# A nanobody against a bacterial winged helix-turn-helix regulator

The surface in question is a patch of helices, strands and connecting loops on a bacterial winged helix-turn-helix transcriptional regulator. It mixes greasy leucines and alanines with acidic and basic side chains. The binder is a nanobody, whose three variable loops are called CDR1, CDR2 and CDR3.

Target sequence: MKTRENNTPALTREALESAAHCLRTLAHPIRLQIVALLLSDELTVGDLASACQVTPAAASTHLGLMKDRGILRAERRGREVYYLVDETAVSGIIDCLRNRFGQK

Starting nanobody: QVQLVESGGGLVQPGGSLRLSCAASGFTSDIQLMAWFRQAPGKEREGVSWLNLDFDFATYVDSVKDRFTISRHNANNTVYLQMNMLKPEDTAIYYCAAVLRGRRYRREEGFDYWGQGTQVTVSS

Predicted structure:
Amino acid sequence: MKTRENNTPALTREALESAAHCLRTLAHPIRLQIVALLLSDELTVGDLASACQVTPAAASTHLGLMKDRGILRAERRGREVYYLVDETAVSGIIDCLRNRFGQK
Amino acid sequence: QVQLVESGGGLVQPGGSLRLSCAASGFTSDIQLMAWFRQAPGKEREGVSWLNLDFDFATYVDSVKDRFTISRHNANNTVYLQMNMLKPEDTAIYYCAAVLRGRRYRREEGFDYWGQGTQVTVSS
């Protein structure tokens, strides 16, 4: 016999530690803007720097941090490096923030 | 369900200007990005300009950079393409396209909605 069960995934201690690490990494206005842009567009480091109104060096630092922590991955395309969102939770986090803090 | 309608195309002399409009209707609050594409006779359709509506961030293909400006005005349901210093090679059908929020797209692919296009002809 198979019963219908509540299959809500458990927030184990390990899951909570991983989630906290992800949230700490995203807890910066520039990094939030970067991931929001990368969810909908493929942008170079220069494009991201311009969009976020920071230097290319500052944008590279934020991108490297998020890559090292598993939020982004890098792909080389010719002479340019593109970053892609690699963490599946980022889309949901950004949607939540948009719904709660978005201005119309 | 979103509908996109382009307007503002026409015949113009080299060096002239045109402003294209793209009016969006339906469930437009879900649109995250709008773009202009063009297709010249015998060529593949190519992206021209992209506007992220959440951040008002615009990008352009190199061949139109500094000549074209994408923007939005009045109630966020209309996007414009101001085309200055027009050249014969800009002759094409220009299409408006949109991506819904939460969708991944590539600059040339993944657009959910398209207009029917408006003809731009640059000729003496």
């Amino acid at each position: 016999m198979k019963t219908r069960e509540n299959n809500t995934p458990a927030l184990t201690r390990e899951a909570l530690e991983s989630a906290a690490h992800c949230l700490r990494t995203l807890a910066h206005p520039i990094r939030l803007q970067i991931v929001a842009l990368l969810l909908s567009d493929e942008l170079t480091v220069g494009d991201l720097a311009s969009a976020c109104q920071v230097t290319p060096a500052a944008a590279s630092t934020h991108l490297g941090l998020m890559k090292d922590r598993g939020i982004l991955r890098a792909e080389r395309r010719g002479r340019e490096v593109y970053y892609l969102v690699d963490e599946t939770a980022v889309s949901g986090i950004i949607d939540c923030l948009r719904n709660r803090f978005g201005q119309k | 369900q979103v509908q996109l309608v382009e307007s503002g195309g026409g015949l113009v002399q080299p060096g002239g200007s045109l402003r294209l409009s793209c009016a969006a209707s339906g469930f437009t609050s879900d649109i995250q990005l709008m773009a202009w594409f063009r297709q010249a006779p015998g060529k593949e359709r190519e992206g021209v300009s992209w506007l992220n509506l959440d951040f008002d961030f615009a990008t352009y293909v190199d061949s139109v950079k500094d000549r074209f400006t994408i923007s939005r005005h009045n109630a966020n349901n209309t996007v414009y393409l101001q085309m200055n210093m027009l050249k014969p090679e800009d002759t094409a059908i220009y299409y408006c396209a949109a991506v819904l929020r939460g969708r991944r797209y590539r600059r040339e692919e993944g657009f959910d909605y398209w207009g029917q296009g408006t003809q731009v002809t640059v000729s003496s």

Every structure and every change in binding here comes from a prediction model and its score for the interface, with nothing measured at the bench. Residues are numbered sequentially along each chain, not by an antibody scheme.

All substitutions are in the nanobody, and each mutant is built on the running best and compared with it. At first that is the starting design, which the model cannot place reliably on the target.

## CDR2 and its neighbouring loops

What happens on changing phenylalanine 55 to tyrosine, in CDR2?

Prediction: The mutant is inferior by the score. Tyrosine adds just a hydroxyl to the ring, but neither design has a reliable pose, so no contact can explain the drop.

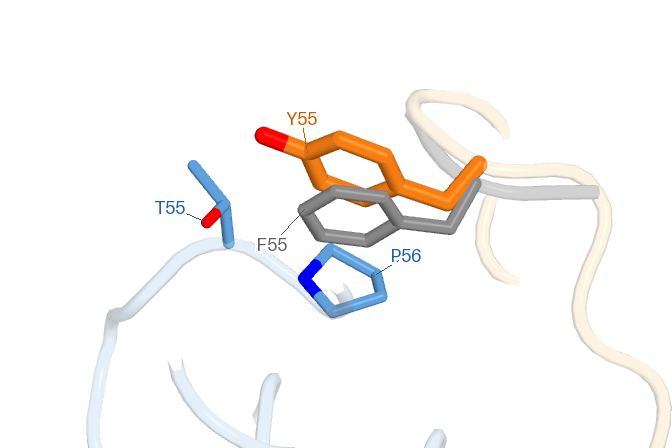
Phenylalanine 55 to tyrosine near target Thr55 and Pro56, with the old binder overlaid on the new pose; close-ups show old side chains in gray, new ones in orange and target residues in blue. These views use one predicted model apiece and draw its polar contacts as dashes; some don't hold up in repeat predictions, and the text doesn't count them.

How about phenylalanine 57 to glutamate in CDR2, with arginine 106 to asparagine in CDR3?

Prediction: The pair is expected to diminish binding. An aromatic ring becomes an acid and a positive charge disappears, while the placement stays uncertain.

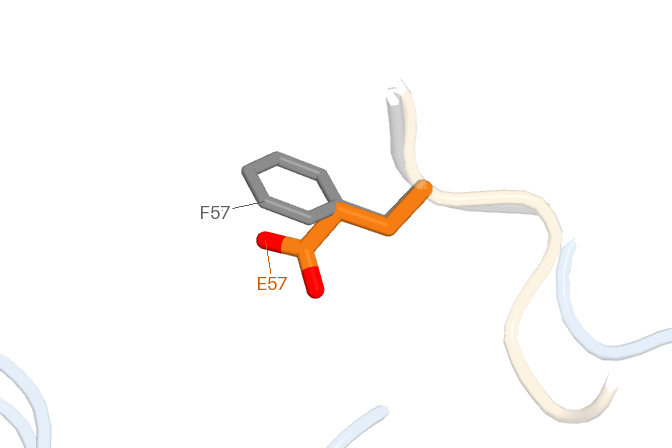
Phenylalanine 57 to glutamate, old binder overlaid on the new pose, with no target residue near enough to draw.

What if all three loops change, with glutamine 32 to tyrosine, asparagine 52 to leucine and tyrosine 105 to methionine?

Prediction: By the score, this is inferior. The loops become greasier overall without settling on a site.

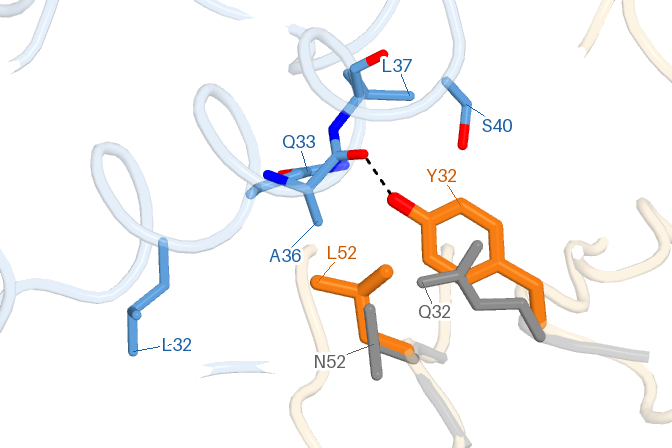
Glutamine 32 to tyrosine and asparagine 52 to leucine near target Gln33, Leu37 and Ser40, old binder overlaid on the new pose.

How does phenylalanine 57 to leucine fare alongside arginine 104 to glycine?

Prediction: Binding is predicted to diminish. Leucine keeps position 57 hydrophobic and glycine can loosen CDR3, but without a trustworthy pose the cause is unclear.

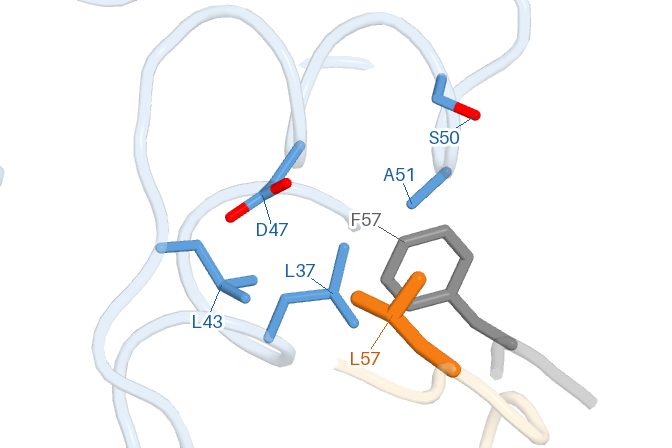
Phenylalanine 57 to leucine, with target Leu37, Leu43, Asp47, Ser50 and Ala51.

What comes of phenylalanine 55 to tryptophan plus arginine 106 to glutamine?

Prediction: This mutant scores as inferior. A bigger ring in CDR2 and one less charge in CDR3 leave the docking unresolved.

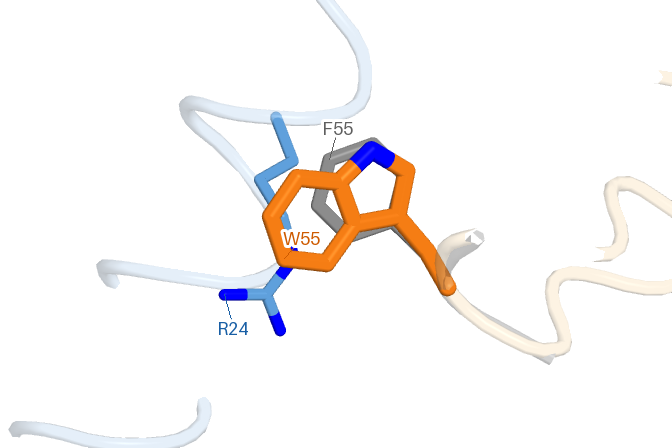
Phenylalanine 55 to tryptophan near target Arg24, old binder overlaid on the new pose.

And aspartate 54 to tyrosine, arginine 101 to tyrosine and arginine 107 to proline?

Prediction: Together they are predicted to diminish binding. Three charges give way to rings, and no dependable interface emerges.

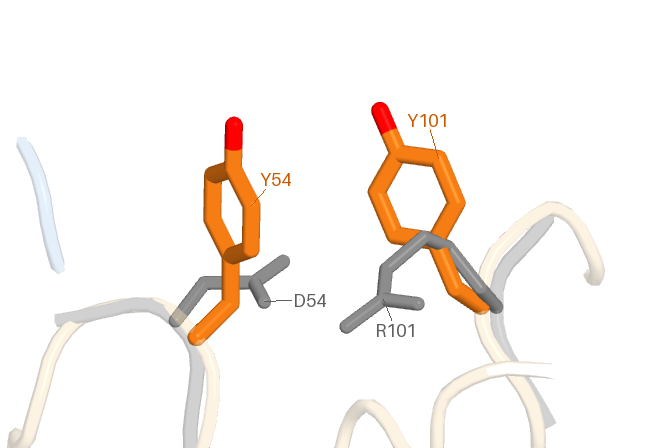
Aspartate 54 and arginine 101 to tyrosine, old binder overlaid on the new pose, with no target residue in range.

What does phenylalanine 57 to serine do when paired with arginine 103 to tyrosine?

Prediction: The score rates it inferior. CDR2 loses an aromatic ring and CDR3 gains one, with the nanobody's position still in doubt.

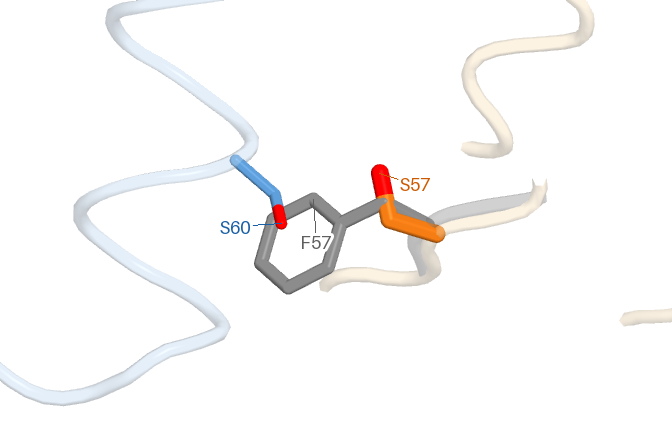
Phenylalanine 57 to serine near target Ser60, old binder overlaid on the new pose.

Within CDR2 alone, what about aspartate 54 to tryptophan and phenylalanine 57 to asparagine?

Prediction: Modelled binding diminishes. Moving the aromatic bulk along the loop yields no firm pose, and the starting design remains the running best.

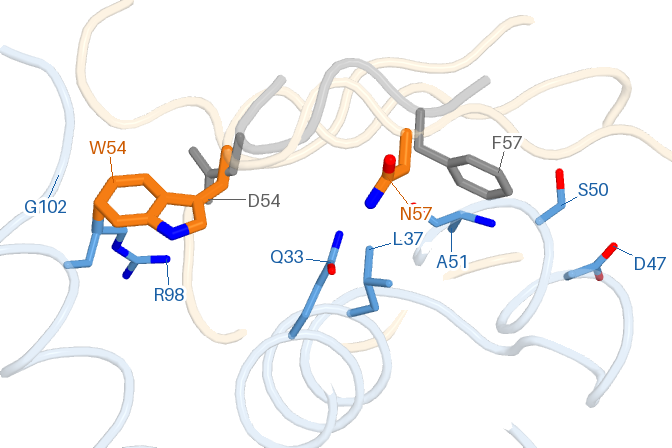
Aspartate 54 to tryptophan and phenylalanine 57 to asparagine, with target residues including Gln33, Leu37, Asp47 and Arg98.

## Along CDR3

What is the effect of arginine 106 to leucine on its own?

Prediction: It is inferior by the score. All three mutants that replace this arginine have fallen behind, hinting that it is useful, though there are no reliable contacts to say why.

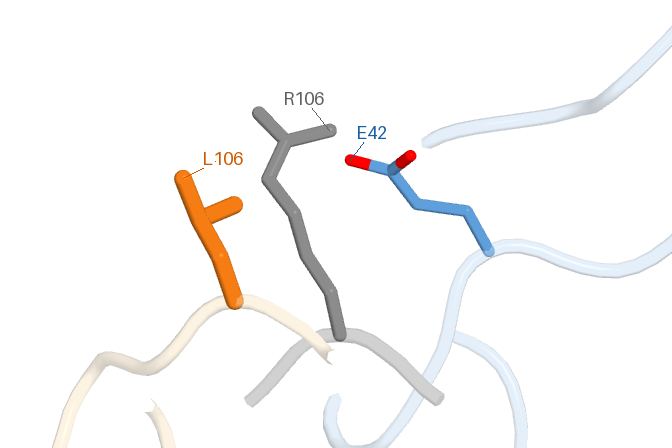
Arginine 106 to leucine near target Glu42, old binder overlaid on the new pose.

One position earlier, what about tyrosine 105 to arginine?

Prediction: This substitution is predicted to boost binding greatly, and the mutant becomes the running best. The nanobody now has a credible pose, yet Arg105 only grazes the target's Glu42 and Val85. A positive charge may suit the acidic loop around Glu42, but such faint contacts do not account for so large a gain.

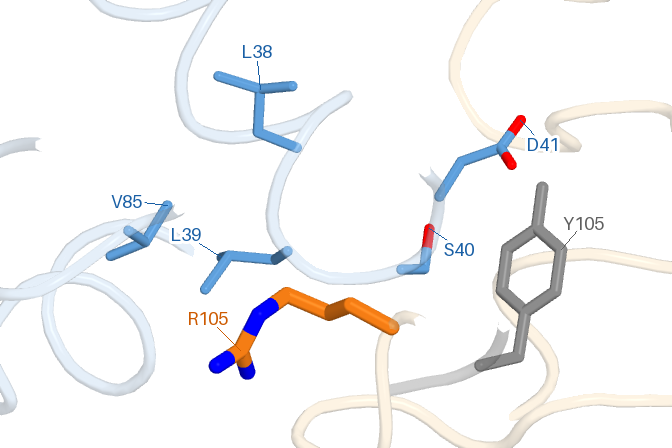
Tyrosine 105 to arginine, with target Leu38, Leu39, Ser40, Asp41 and Val85.

How do two conservative swaps fare, threonine 59 to serine in CDR2 and arginine 101 to lysine in CDR3?

Prediction: The mutant is inferior by the score and is set aside. Thr59 brushes the target's Leu43 and Asp47, whereas serine, a methyl group smaller, makes no lasting contact. Arg101 rests against the target's Asp95 and Arg98 and forms a salt bridge, a pairing of opposite charges, with Asp95. Lysine keeps that bridge and still puts a positive charge near Arg98, but no longer packs against it. Either small loss of packing could be responsible.

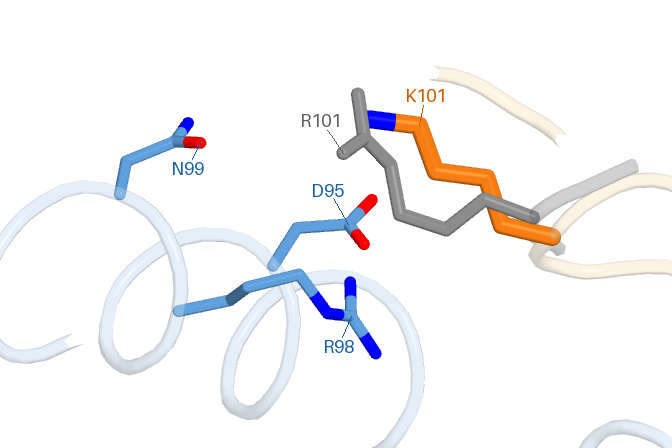
Arginine 101 to lysine, with target Asp95, Arg98 and Asn99.

What follows from valine 99 to lysine together with arginine 101 to proline?

Prediction: The pair is predicted to boost binding, and both substitutions carry forward. Lys99 touches the target's Ser40 as lightly as valine does. Pro101 gives up the salt bridge to Asp95 and just skims the target's Leu39, but it also removes the like charge beside Arg98. Elsewhere, the nanobody's Gln32 now packs against Arg98, and the backbone of its Arg105 hydrogen bonds to that of Glu42.

Relief from repulsion, or a stiffer loop, may outweigh the lost bridge. Neither substitution is tested alone, so the credit stays shared.

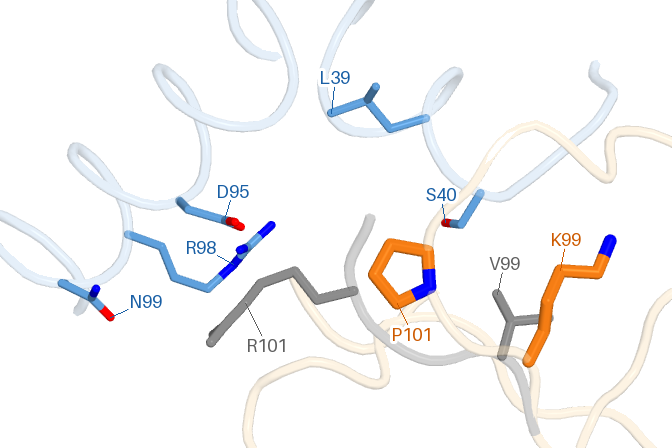
Valine 99 to lysine and arginine 101 to proline, with target Leu39, Ser40, Asp95, Arg98 and Asn99.

## CDR2 and the target's helices

What happens with phenylalanine 55 to methionine and phenylalanine 57 to proline?

Prediction: By the score, the mutant is far inferior, and the model can no longer place it reliably. In the running best, Phe55 lies against the target's Gln33, Ala36 and Leu37, while Phe57 covers Leu43, Asp47, Ser50 and Ala51. Broad, flat rings suit such a surface of leucines and small side chains. Flexible methionine and compact proline probably cover it less well, and proline may also bend the loop.

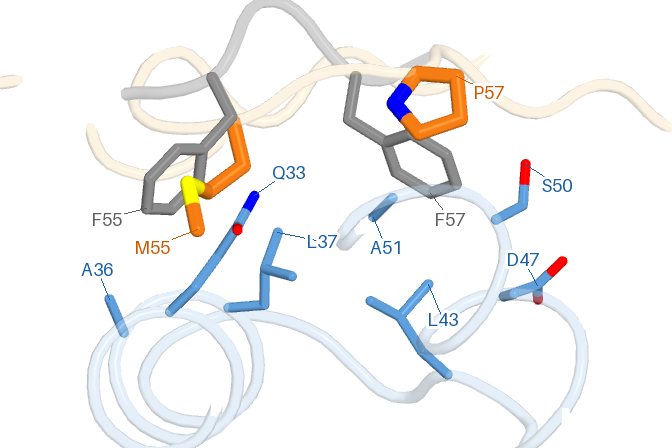
Phenylalanine 55 to methionine and phenylalanine 57 to proline, overlaid on the earlier design's pose, with target residues including Gln33, Leu37, Leu43 and Ala51.

What about phenylalanine 55 to tyrosine on this background, joined by glycine 102 to arginine in CDR3?

Prediction: Predicted binding diminishes sharply, and the pose again becomes uncertain. Tyrosine would bring a polar hydroxyl to the spot where Phe55 meets the target's Ala36 and Leu37. Gly102 sits at the edge of the target's Leu39, where an arginine might not fit. The tyrosine also scores poorly alone in the starting design, but here the blame cannot be divided.

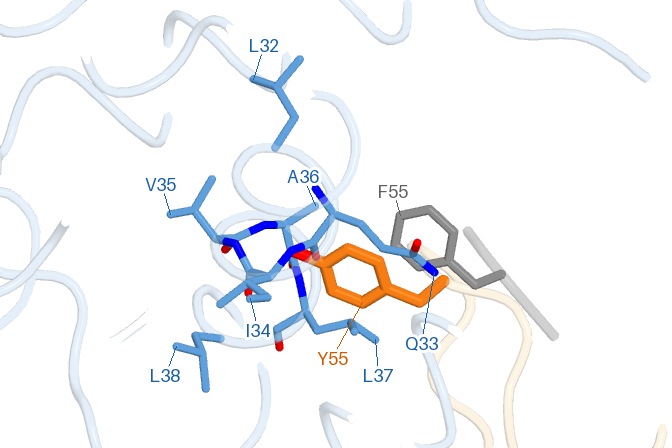
Phenylalanine 55 to tyrosine, overlaid on the earlier design's pose, with target residues Leu32 through Leu38.

## The Asp41 loop and its surroundings

How does the design respond to glutamine 32 to valine and leucine 33 to glutamine in CDR1, with arginine 105 to tyrosine in CDR3?

Prediction: This mutant is superior by the score and takes over as the running best. Val32 only brushes the target's Ser40 and Arg98, and the nanobody's Asp30 now packs on Arg98 in place of Gln32. Where Leu33 leans on the target's Ser40 and Asp41, the new glutamine hydrogen bonds to Asp41, plausibly a better match for an acid.

Tyr105 keeps the backbone hydrogen bond to the target's Glu42 and the packing on Leu84. It adds a backbone bond to Asp41, packs against Glu42 and removes a like charge near Arg73. The nanobody's Lys99 and Arg103 also gain packing, on Ser40 and Thr88 respectively.

No single substitution can claim the gain. Still, tyrosine is the starting residue at 105, so the arginine that helps earlier is not needed in this setting.

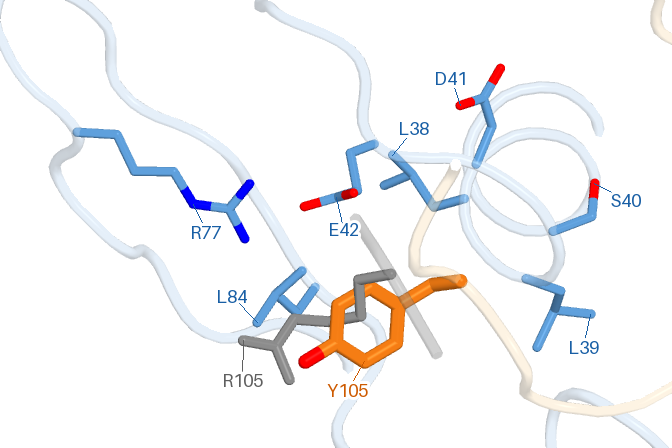
Arginine 105 to tyrosine, with target residues including Asp41, Glu42, Arg77 and Leu84.

What does phenylalanine 57 to arginine do by itself?

Prediction: It is predicted to diminish binding severely. Arginine might seem a natural partner for the target's Asp47, but it makes only glancing contact with that residue, Leu37 and Ala51, and the ring's packing is gone.

The effects spread. The nanobody's Asn52 trades packing on Leu37 for a hydrogen bond to Ser40, and Pro101 gains contact with Asp95, while Lys99 and Arg103 lose their bonds to the target's backbone. As a lone substitution, this is the clearest sign that Phe57 helps seat the whole nanobody.

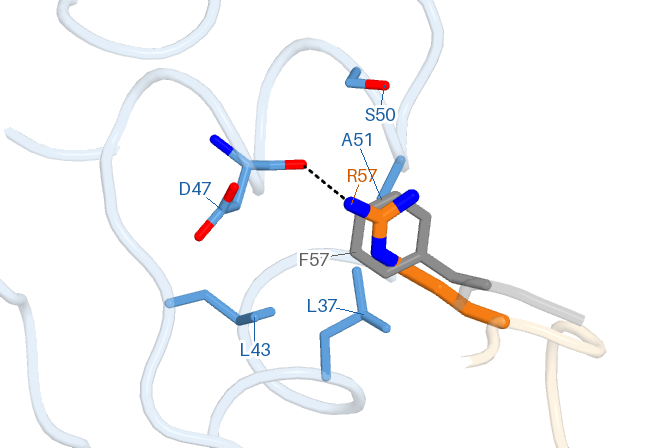
Phenylalanine 57 to arginine, with target Leu37, Leu43, Asp47, Ser50 and Ala51.

## The two sides of CDR3

What results from leucine 100 to alanine with arginine 104 to isoleucine?

Prediction: The score finds this pair inferior. Neither residue at position 100 holds a contact with the target. Arg104 makes a backbone-to-backbone hydrogen bond with the target's Leu39, which isoleucine reduces to a light touch.

The nanobody's Gln33 shifts from Asp41 to Ser40 and Phe57 picks up Leu37, but Asp30 loses its packing on Arg98 and Arg103 its bond to Val85. Branched isoleucine, or the smaller residue at 100, may reshape the loop enough to misalign its backbone.

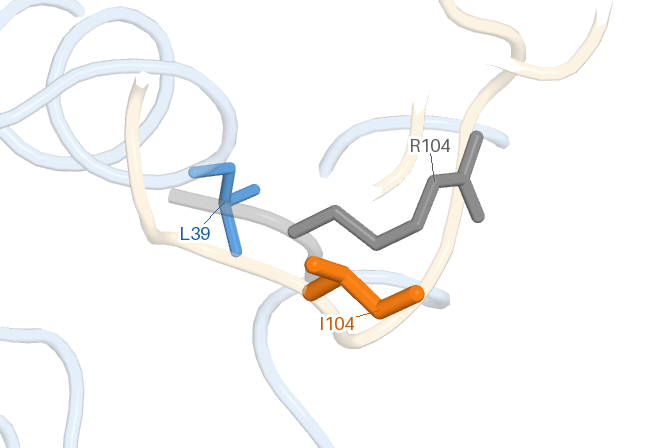
Arginine 104 to isoleucine, with target Leu39.

And what of glutamate 108 to asparagine?

Prediction: Computed binding is essentially unchanged, so the running best stays. Neither side chain keeps hold of the target, and the nanobody's Arg103 loses its packing on Thr88 at no evident cost.

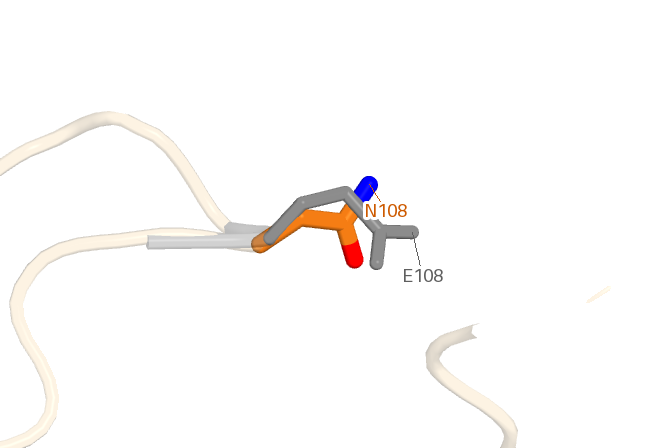
Glutamate 108 to asparagine, with no target residue close enough to show.

## The whole interface

The best design overall is far superior to the start by the score, and its predicted interface is confident. It carries four substitutions: glutamine 32 to valine, leucine 33 to glutamine, valine 99 to lysine and arginine 101 to proline. Position 105 is back to tyrosine.

Final nanobody: QVQLVESGGGLVQPGGSLRLSCAASGFTSDIVQMAWFRQAPGKEREGVSWLNLDFDFATYVDSVKDRFTISRHNANNTVYLQMNMLKPEDTAIYYCAAKLPGRRYRREEGFDYWGQGTQVTVSS

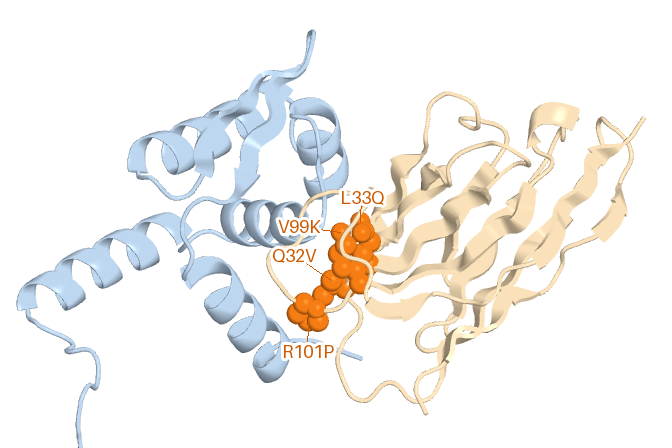
The final complex, with the target in pale blue, the nanobody in pale orange and side chains that differ from the start as orange spheres.

Against this target, the predictions favor phenylalanines at nanobody positions 55 and 57, covering the helical surface around the target's Ala36, Leu37 and Ala51, with Asn52 packed alongside. The evidence is strongest at 57.

They also favor a CDR3 shaped to bond with the target's backbone: Lys99 to Ser40, Arg103 to Val85, Arg104 to Leu39, and Tyr105 to Asp41 and Glu42. The last two use their own backbones, so loop shape probably counts as much as side-chain chemistry.

Polar and charged partners complete the modelled interface. The nanobody's Gln33 and Arg107 engage the target's Asp41, while its Asp54 and Asp30 form salt bridges with the target's Arg98 and Lys104 respectively. These acids are never tested alone, and position 108 appears to tolerate change.

The predictions argue against replacing either CDR2 phenylalanine, especially with arginine at 57. More tentatively, they discourage bulk at 102, isoleucine at 104, and a positive charge at 101 beside the target's Arg98, where the best design has proline.